Client: What are the two sequences?

Consultant: The target, a bacterial protein with an allene oxide cyclase barrel-like domain, is MRRFLFFTRHTFVIAYALSIAACALEEPHTLITIADARVDKAQFIDTGESGDSVGDILAFDQPLLDTQKQKIGTNSGTCIRTRVGHSFQCQWTLSLEDGSIQVAGRELDQGASGISIVGGTGKYAGITGEMESVNNNDGTFTQTLRYWLR

The starting design, a 76-residue minibinder, is MSKEELKKLLKKKVLEFVEKYKNDPKYSKAAEGIKEVLELFENGKDYFFKAVYLMNKYPEVSPEIDEILKLMLEIS

Predicted starting complex, target first:
């Protein structure tokens, strides 16, 4: 009798603790991707003689890689230059095997940019969260998504 | 090849490009541009898009610029 009550009490406490962690403290999913602009090196639209100006369009359709450099999809969209030497206003889609993730926000020329996850399809339906986009200064961007589904 | 050996090779290739074209009326600005690309690379700044701009503007020397860019990418 006492031994069954003890196991039942411990099982309930473990289940209760796991339920609280799952509901209240659930960690976001993390997806790390690498956008590879090196594959399509000539993607400037309306490039001027002196280079960069407000209103220039960067259009891209480039491989999306995992951290082992294997292609997992595509990274496609547009940016418009809003401040020379500083930032673009962007929107793009990460197209993956089982769905897509739509993102939008201001991308800085240097360092890390906070990008909004604005929607998803397929596996990613009901996605919420954000993406960090880091310019690696070599034609690649590390795009780290932290998200929840539903 | 080590990153230090690659950096030495990179500087050699940039110098060769600059010397070849610095007095060429058609490509002297490409030579100046490649010096700027190297400065960006050495300062940890976005050298990639500057190099791509030069390749688009000077298609006849684009293969030589791409060779330099590939070395920079290998080091990065």
């Amino acid at each position: 009798m006492r031994r069954f009550l003890f196991f039942t009490r411990h099982t309930f406490v473990i289940a209760y603790a796991l339920s609280i962690a799952a509901c209240a403290l659930e960690e976001p999913h993390t997806l790390i991707t690498i956008a590879d602009a090196r594959v399509d090196k000539a993607q400037f639209i309306d490039t001027g003689e002196s280079g960069d100006s407000v209103g220039d369009i960067l259009a891209f359709d480039q491989p999306l890689l995992d951290t082992q450099k294997q292609k997992i999809g595509t990274n496609s969209g547009t940016c418009i230059r809003t401040r020379v030497g500083h930032s673009f206003q962007c929107q793009w889609t990460l197209s993956l095997e089982d769905g897509s993730i739509q993102v939008a926000g201001r991308e800085l020329d240097q360092g890390a940019s906070g990008i909004s996850i604005v929607g998803g399809t397929g596996k990613y339906a009901g996605i919420t969260g954000e993406m960090e986009s880091v310019n690696n200064n070599d034609g690649t961007f590390t795009q780290t998504l932290r998200y929840w589904l539903r | 090849m080590s990153k230090e050996e690659l950096k030495k090779l990179l500087k050699k290739k940039v110098l060769e490009f600059v010397e070849k074209y610095k007095n060429d009326p058609k490509y002297s600005k490409a030579a100046e541009g490649i010096k700027e690309v190297l400065e960006l690379f050495e300062n940890g700044k976005d050298y990639f898009f500057k190099a791509v701009y030069l390749m688009n503007k000077y298609p006849e020397v684009s293969p030589e610029i791409d060779e330099i860019l590939k070395l920079m990418l290998e080091i990065s």

Client: Where is the site?

Consultant: It spans the target's Ala37 to Leu58, a loop bearing Gln110, and the stretch from Asn135 to Phe141. The starting design, our first template, has no reliable placement there. Every structure and outcome here is a computer prediction, not a laboratory measurement.

Client: What does alanine in place of Gly44 do, with tryptophan in place of Leu69?

Consultant: Neither original has a dependable contact. The modelled interaction is about unchanged, and the binder remains unplaced, so the template stays.

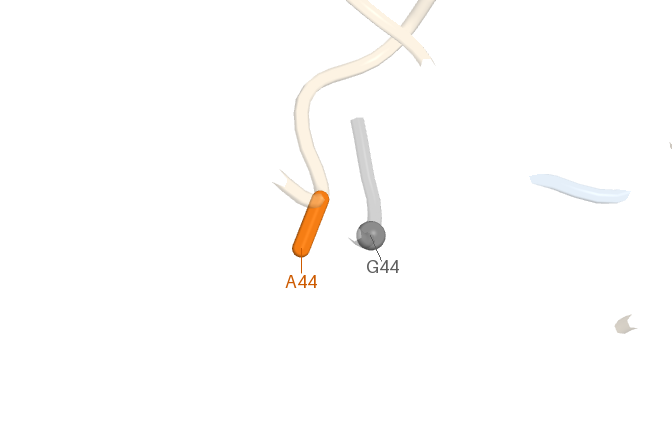
Alanine in place of Gly44, with old side chains gray, new ones orange and target residues blue, though none is near enough to draw here. Throughout, dashed lines are the polar contacts of just the one model drawn; the text counts only contacts that most of the models share.

Client: And that alanine with histidine in place of Tyr47 and phenylalanine in place of Asp66?

Consultant: Again there are no established contacts to lose. This round underperforms in silico, with no settled structure to explain why.

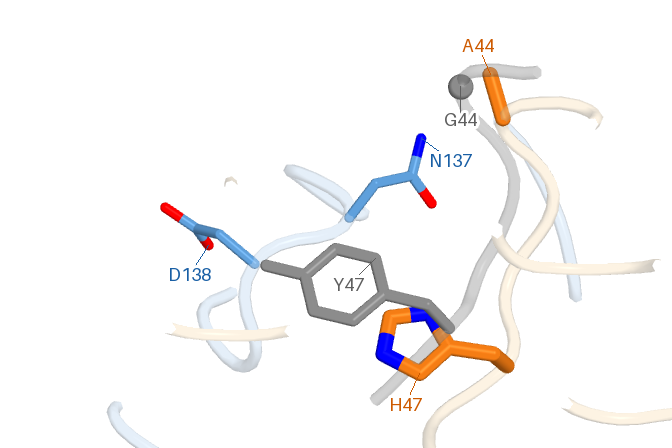
Changes at binder positions 44 and 47, with the target's Asn137 and Asp138.

Client: What about arginine in place of Lys45 and histidine in place of Ser76?

Consultant: Both are loop residues without known partners. The pair is predicted to boost binding and becomes the template. Arg45 grazes the target's Gln110 and Asn137, while His76 rests on its Asp138. Added reach may help, at either position.

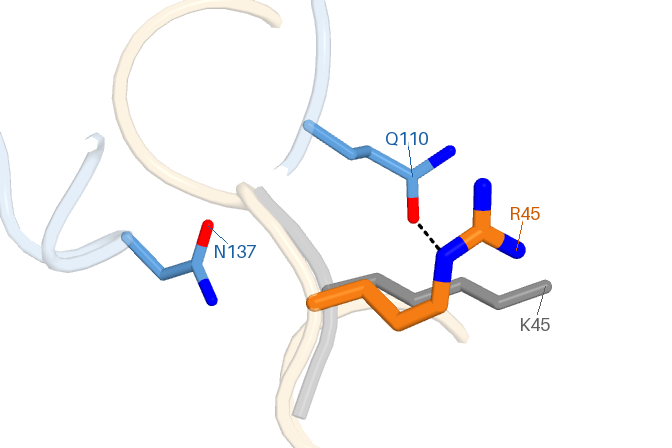
Arginine in place of Lys45, near the target's Gln110 and Asn137.

Client: Tryptophan in place of Phe48, with alanine in place of Leu73?

Consultant: Phe48, in the third helix, nestles among the target's Ala37, Arg38, Lys41, Asp138 and Gly139. Leu73, in the fourth, also meets that Asp138. The changes are expected to hurt, and the placement becomes uncertain. Tryptophan may be too bulky, or alanine too short.

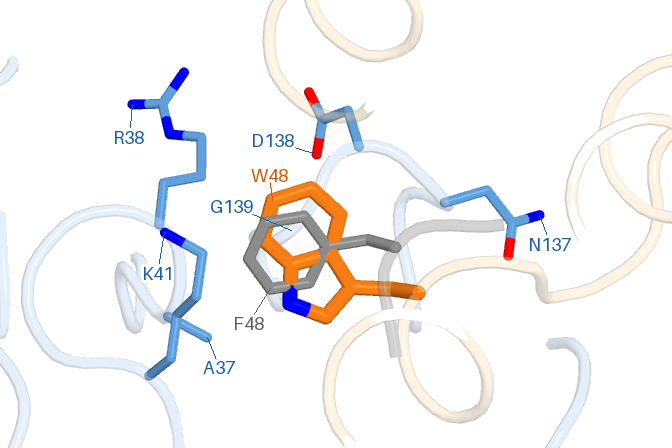
Tryptophan in place of Phe48, amid the target's Ala37, Arg38, Lys41 and Asp138.

Client: How about histidine in place of Phe48 and arginine in place of Val52?

Consultant: Phe48 fills that niche, and Val52 lies against the target's Lys41 and Phe44. The modelled interaction gets much weaker, with no dependable fit. Polar groups may suit these nonpolar contacts poorly, and arginine could repel that lysine.

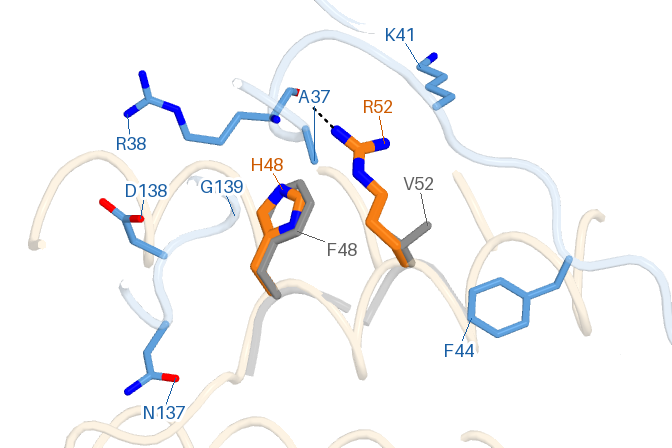
Changes at binder positions 48 and 52, with the target's Arg38, Lys41 and Phe44.

Client: Alanine in place of Val52, and glutamine in place of Asn56?

Consultant: Both originals touch the target's Phe44, and Asn56 hydrogen-bonds to its backbone. This version far outperforms the template in silico and replaces it. Gln56 keeps that bond, Ala52 contacts the target's Lys41, and binder Phe48 gains a backbone bond to the target's Asn137, though binder Tyr53 loses one to its Asp52. A smaller side chain at 52 may let the helix settle better.

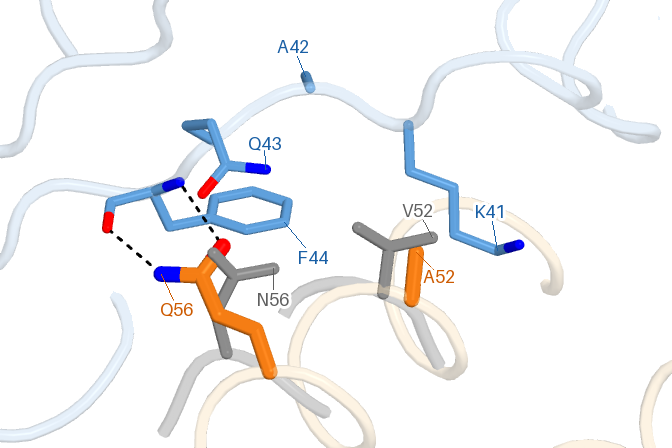
Changes at binder positions 52 and 56, beside the target's Lys41 and Phe44.

Client: What of glutamate in place of Gln56 and arginine in place of Lys57?

Consultant: Gln56 holds the target's Phe44 backbone, and Lys57 hydrogen-bonds to its Ser50. The pair is predicted to diminish binding, although Glu56 keeps the bond and Arg57 forms a salt bridge with the target's Asp46. Perhaps negative charge at 56 suits this acidic stretch poorly.

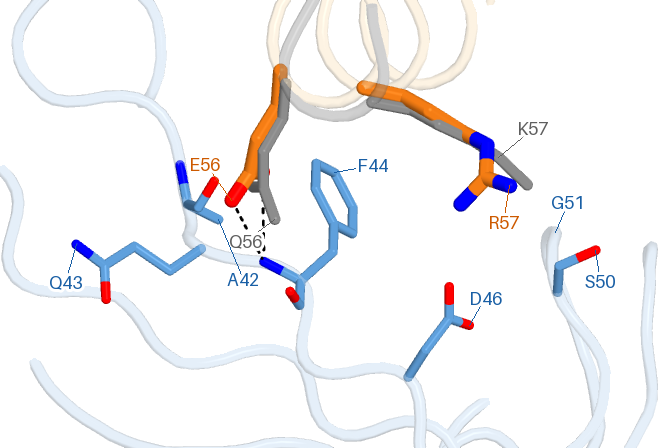
Changes at binder positions 56 and 57, near the target's Phe44, Asp46 and Ser50.

Client: Suppose that glutamate comes with tyrosine in place of Phe48 and leucine in place of Lys57?

Consultant: The originals engage the target's Phe44, the niche by its Ala37, and its Ser50, respectively. The modelled interaction gets weaker. Tyr48 misses the target's Ala37 and Lys41, and both hydrogen bonds from 56 and 57 disappear. Any of these losses could matter.

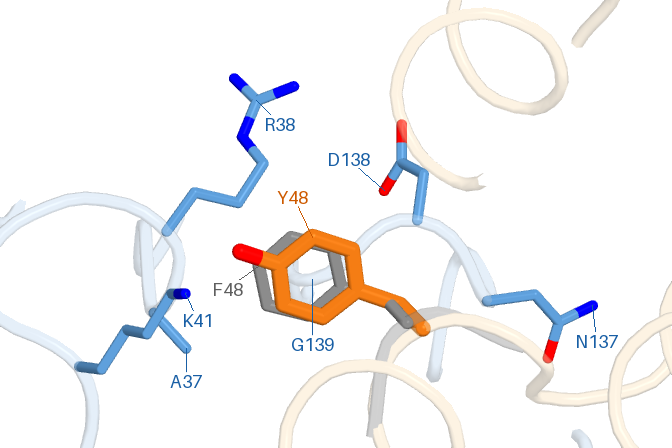
Tyrosine in place of Phe48, among the target's Ala37, Arg38, Lys41 and Asp138.

Client: And the same glutamate with asparagine in place of Tyr53?

Consultant: Like Gln56, Tyr53 leans on the target's Phe44; it also bonds to the target's Gly51 backbone. This round is expected to hurt badly. Glu56 retains its contacts, but Asn53 only skims that phenylalanine, suggesting the lost ring matters.

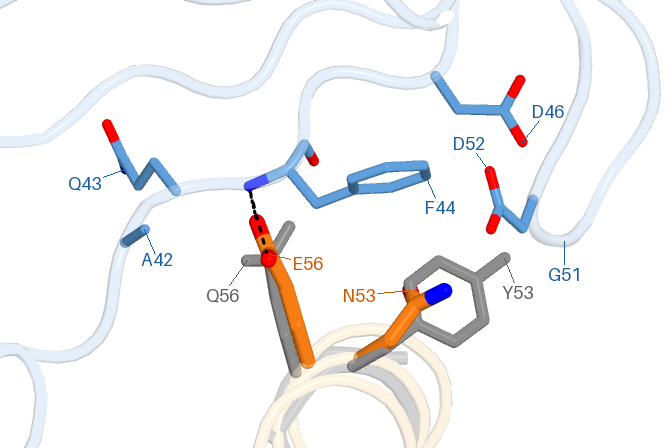
Changes at binder positions 53 and 56, with the target's Phe44 and Gly51.

Client: Histidine in place of Phe49, with arginine in place of Lys57?

Consultant: Phe49 touches the target's Phe44, Leu58 and Phe88, while Lys57 bonds to its Ser50. The modelled interaction gets stronger, and both changes enter the template. His49 sits against the target's Phe44 and Phe141, and Arg57 has no lasting partner, so the smaller ring may be what fits better.

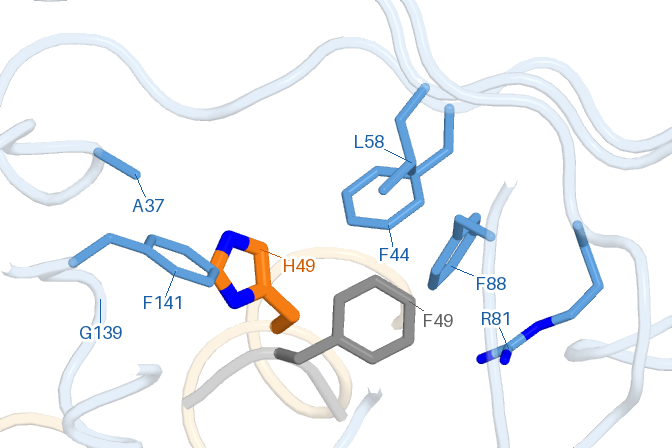
Histidine in place of Phe49, near the target's Phe44, Leu58, Phe88 and Phe141.

Client: Leucine in place of Ala51, and glutamate in place of Asp66?

Consultant: Neither helical position consistently reaches the target. The variant underperforms in silico. The replacements make no stable contact either, leaving the result unexplained.

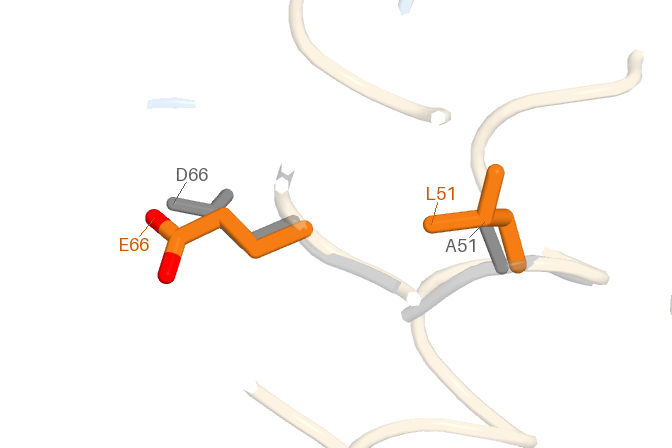
Changes at binder positions 51 and 66, with no target residue close enough to draw.

Client: What about tyrosine in place of Asp46 and glutamine in place of Ala52?

Consultant: The binder's Asp46, in a loop, hydrogen-bonds to the target's Asn135 and, through its backbone, Asn137. Ala52 brushes the target's Lys41 and Phe44. Predicted binding diminishes sharply, and no clear placement survives. Broken bonds or crowding could be responsible.

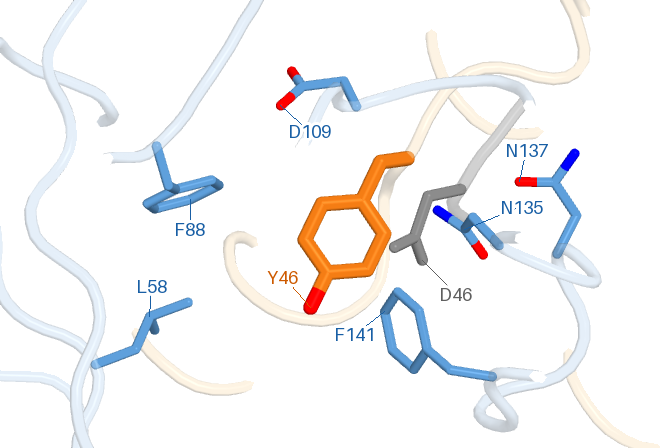
Tyrosine in place of the binder's Asp46, near the target's Asn135 and Asn137.

Client: Lysine in place of Arg45, with serine in place of Gln56?

Consultant: Arg45 now hydrogen-bonds to the target's Gln110, and Gln56 to its Phe44. The modelled interaction becomes far weaker. Ser56 preserves its bond, whereas Lys45 touches without bonding, which hints that arginine's branched tip is valuable.

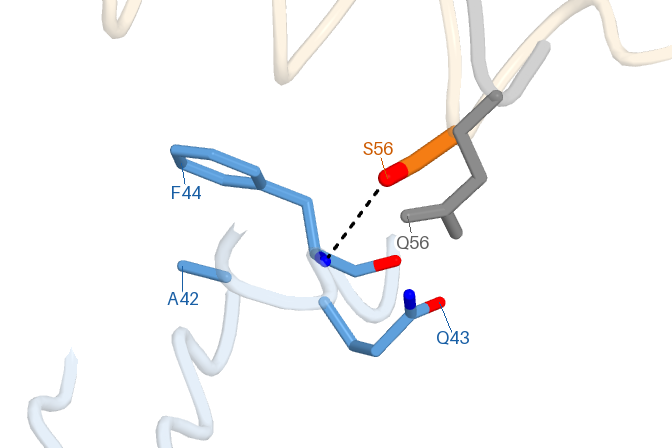
Serine in place of Gln56, beside the target's Ala42, Gln43 and Phe44.

Client: Serine in place of Asp46, and threonine in place of Ala52?

Consultant: These originals meet the target's two asparagines and its Lys41 and Phe44. The changes are expected to hurt greatly, leaving the binder unplaced. Serine lacks the carboxylate, and threonine adds a branch where room may be scarce.

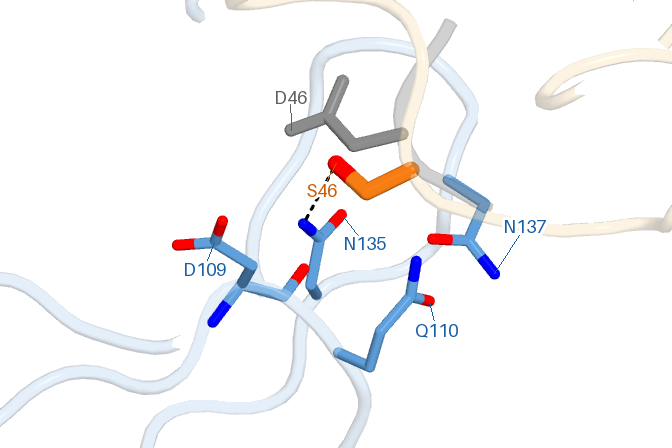
Serine in place of the binder's Asp46, near the target's Gln110, Asn135 and Asn137.

Client: And phenylalanine in place of His49, with valine in place of Ala52?

Consultant: His49 lies on the target's Phe44 and Phe141, with Ala52 lightly touching nearby. Restoring these starting residues underperforms heavily in silico. Both make more contact, yet binder Arg45 loses its bond to the target's Gln110. The extra bulk may shift the helix.

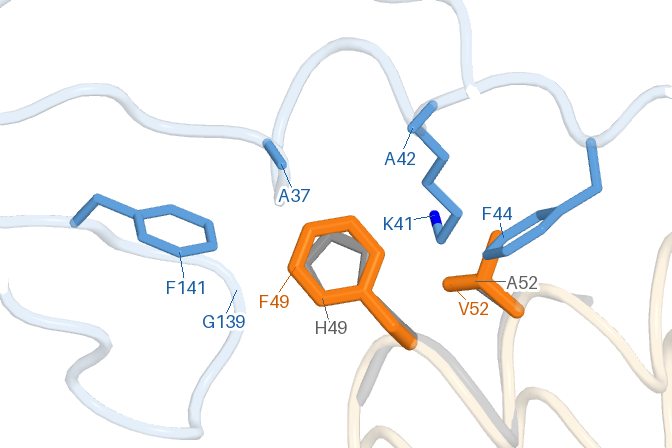
Changes at binder positions 49 and 52, with the target's Lys41, Phe44 and Phe141.

Client: Leucine in place of Tyr47, and arginine in place of Gln56?

Consultant: Tyr47 covers the target's Asn137 and Asp138, while Gln56 holds its Phe44. The round is predicted to diminish binding greatly, and the fit becomes unreliable. Losing the flat ring or lengthening residue 56 might explain it.

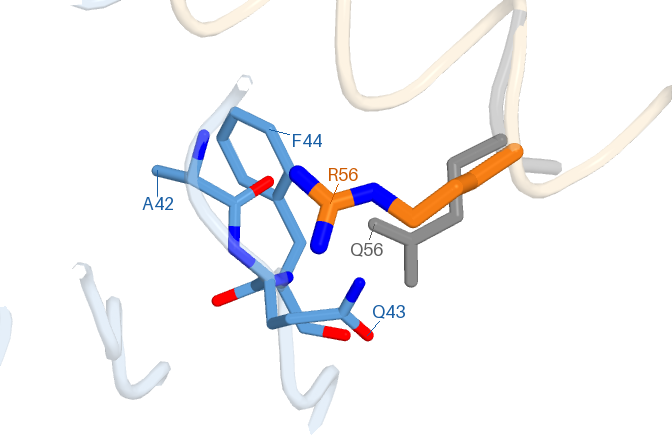
Arginine in place of Gln56, overlaid on the template's pose by the target's Gln43 and Phe44.

Client: Tryptophan in place of Gln56, with lysine in place of Leu73?

Consultant: The originals contact the target's Phe44 and Asp138, respectively. The modelled interaction weakens severely, with no trustworthy placement. Tryptophan may crowd the target's backbone, or leucine's nonpolar packing may be missed.

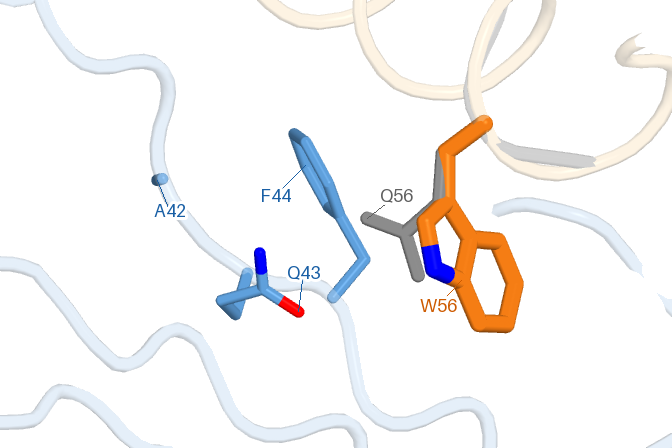
Tryptophan in place of Gln56, overlaid on the template's pose near the target's Ala42 and Phe44.

Client: What about alanine in place of Val37, tyrosine in place of Phe48 and tyrosine in place of Leu69?

Consultant: Only Phe48, in its niche, has steady contacts. The trio outperforms the template in silico and is carried forward. Tyr48 hydrogen-bonds to the backbone of the target's Ala37 and Ala42, and Tyr69 to that of its Asp138; the binder's Ala37 stays clear. The hydroxyls probably help, though Tyr48 lacked these bonds in its earlier, weaker combination.

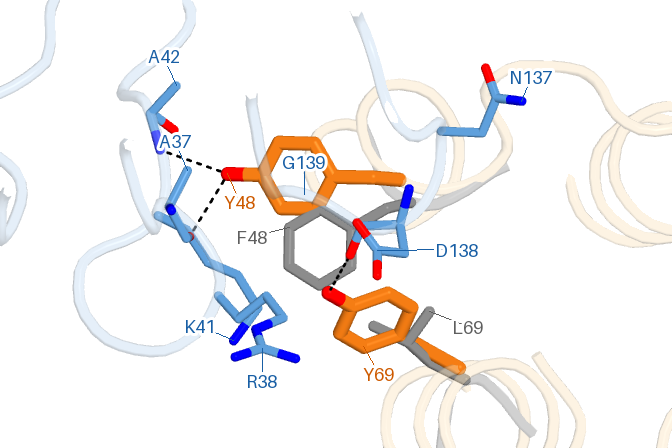
Tyrosines at binder positions 48 and 69, with the target's Ala37, Ala42 and Asp138.

Client: Isoleucine in place of Tyr48, and glycine in place of Gln56?

Consultant: Both originals pack against the target and bond to its backbone. This is expected to hurt substantially, and the placement dissolves. Neither new side chain can hydrogen-bond, and glycine may loosen the helix.

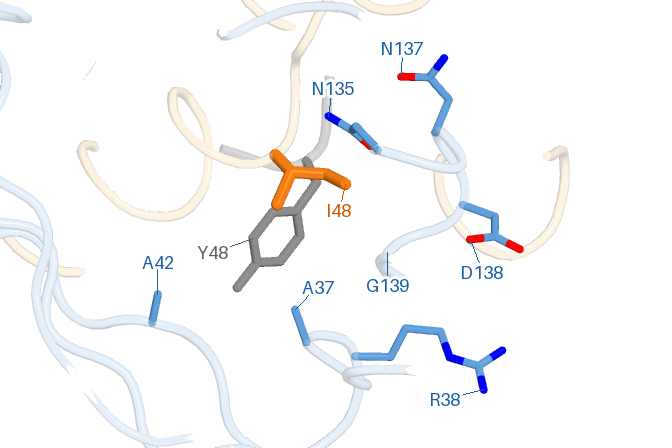
Isoleucine in place of Tyr48, among the target's Ala37, Ala42 and Asp138.

Client: Which design is best overall?

Consultant: The template with Tyr48 and Tyr69 far outperforms the start in silico and has a confidently predicted interface. Its sequence is MSKEELKKLLKKKVLEFVEKYKNDPKYSKAAEGIKEALELFENGRDYYHKAAYLMQRYPEVSPEIDEIYKLMLEIH

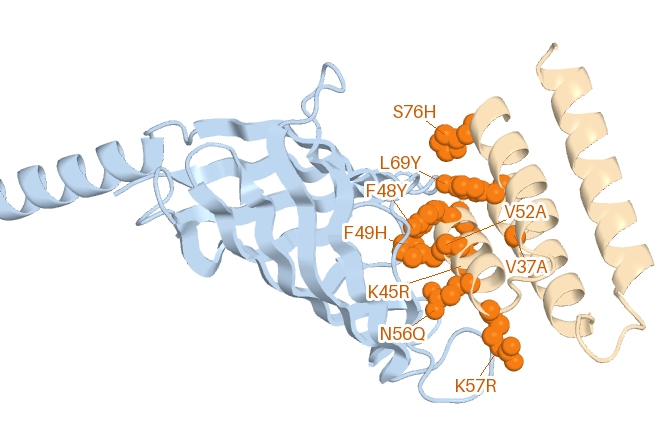
The final complex, with the target pale blue, the binder pale orange and side chains differing from the start as orange spheres.

Client: So what does this target want?

Consultant: The predictions favor a helix built around the target's Phe44, with histidine at binder position 49, a small alanine at 52, tyrosine at 53 and a neutral, hydrogen-bonding glutamine at 56. At 48 they favor a six-membered aromatic ring, with tyrosine able to bond to exposed backbone. The binder's Arg45, Asp46 and Tyr47 engage the target's Gln110, Asn135 and Asn137, while its Tyr69, Leu73 and His76 gather around the target's Asp138.

They disfavor anything larger than alanine at 52, charge or bulk at 56, and giving up the binder's Asp46 or its rings at 47, 48 and 53. Since the changes always come in groups, each single preference remains an inference.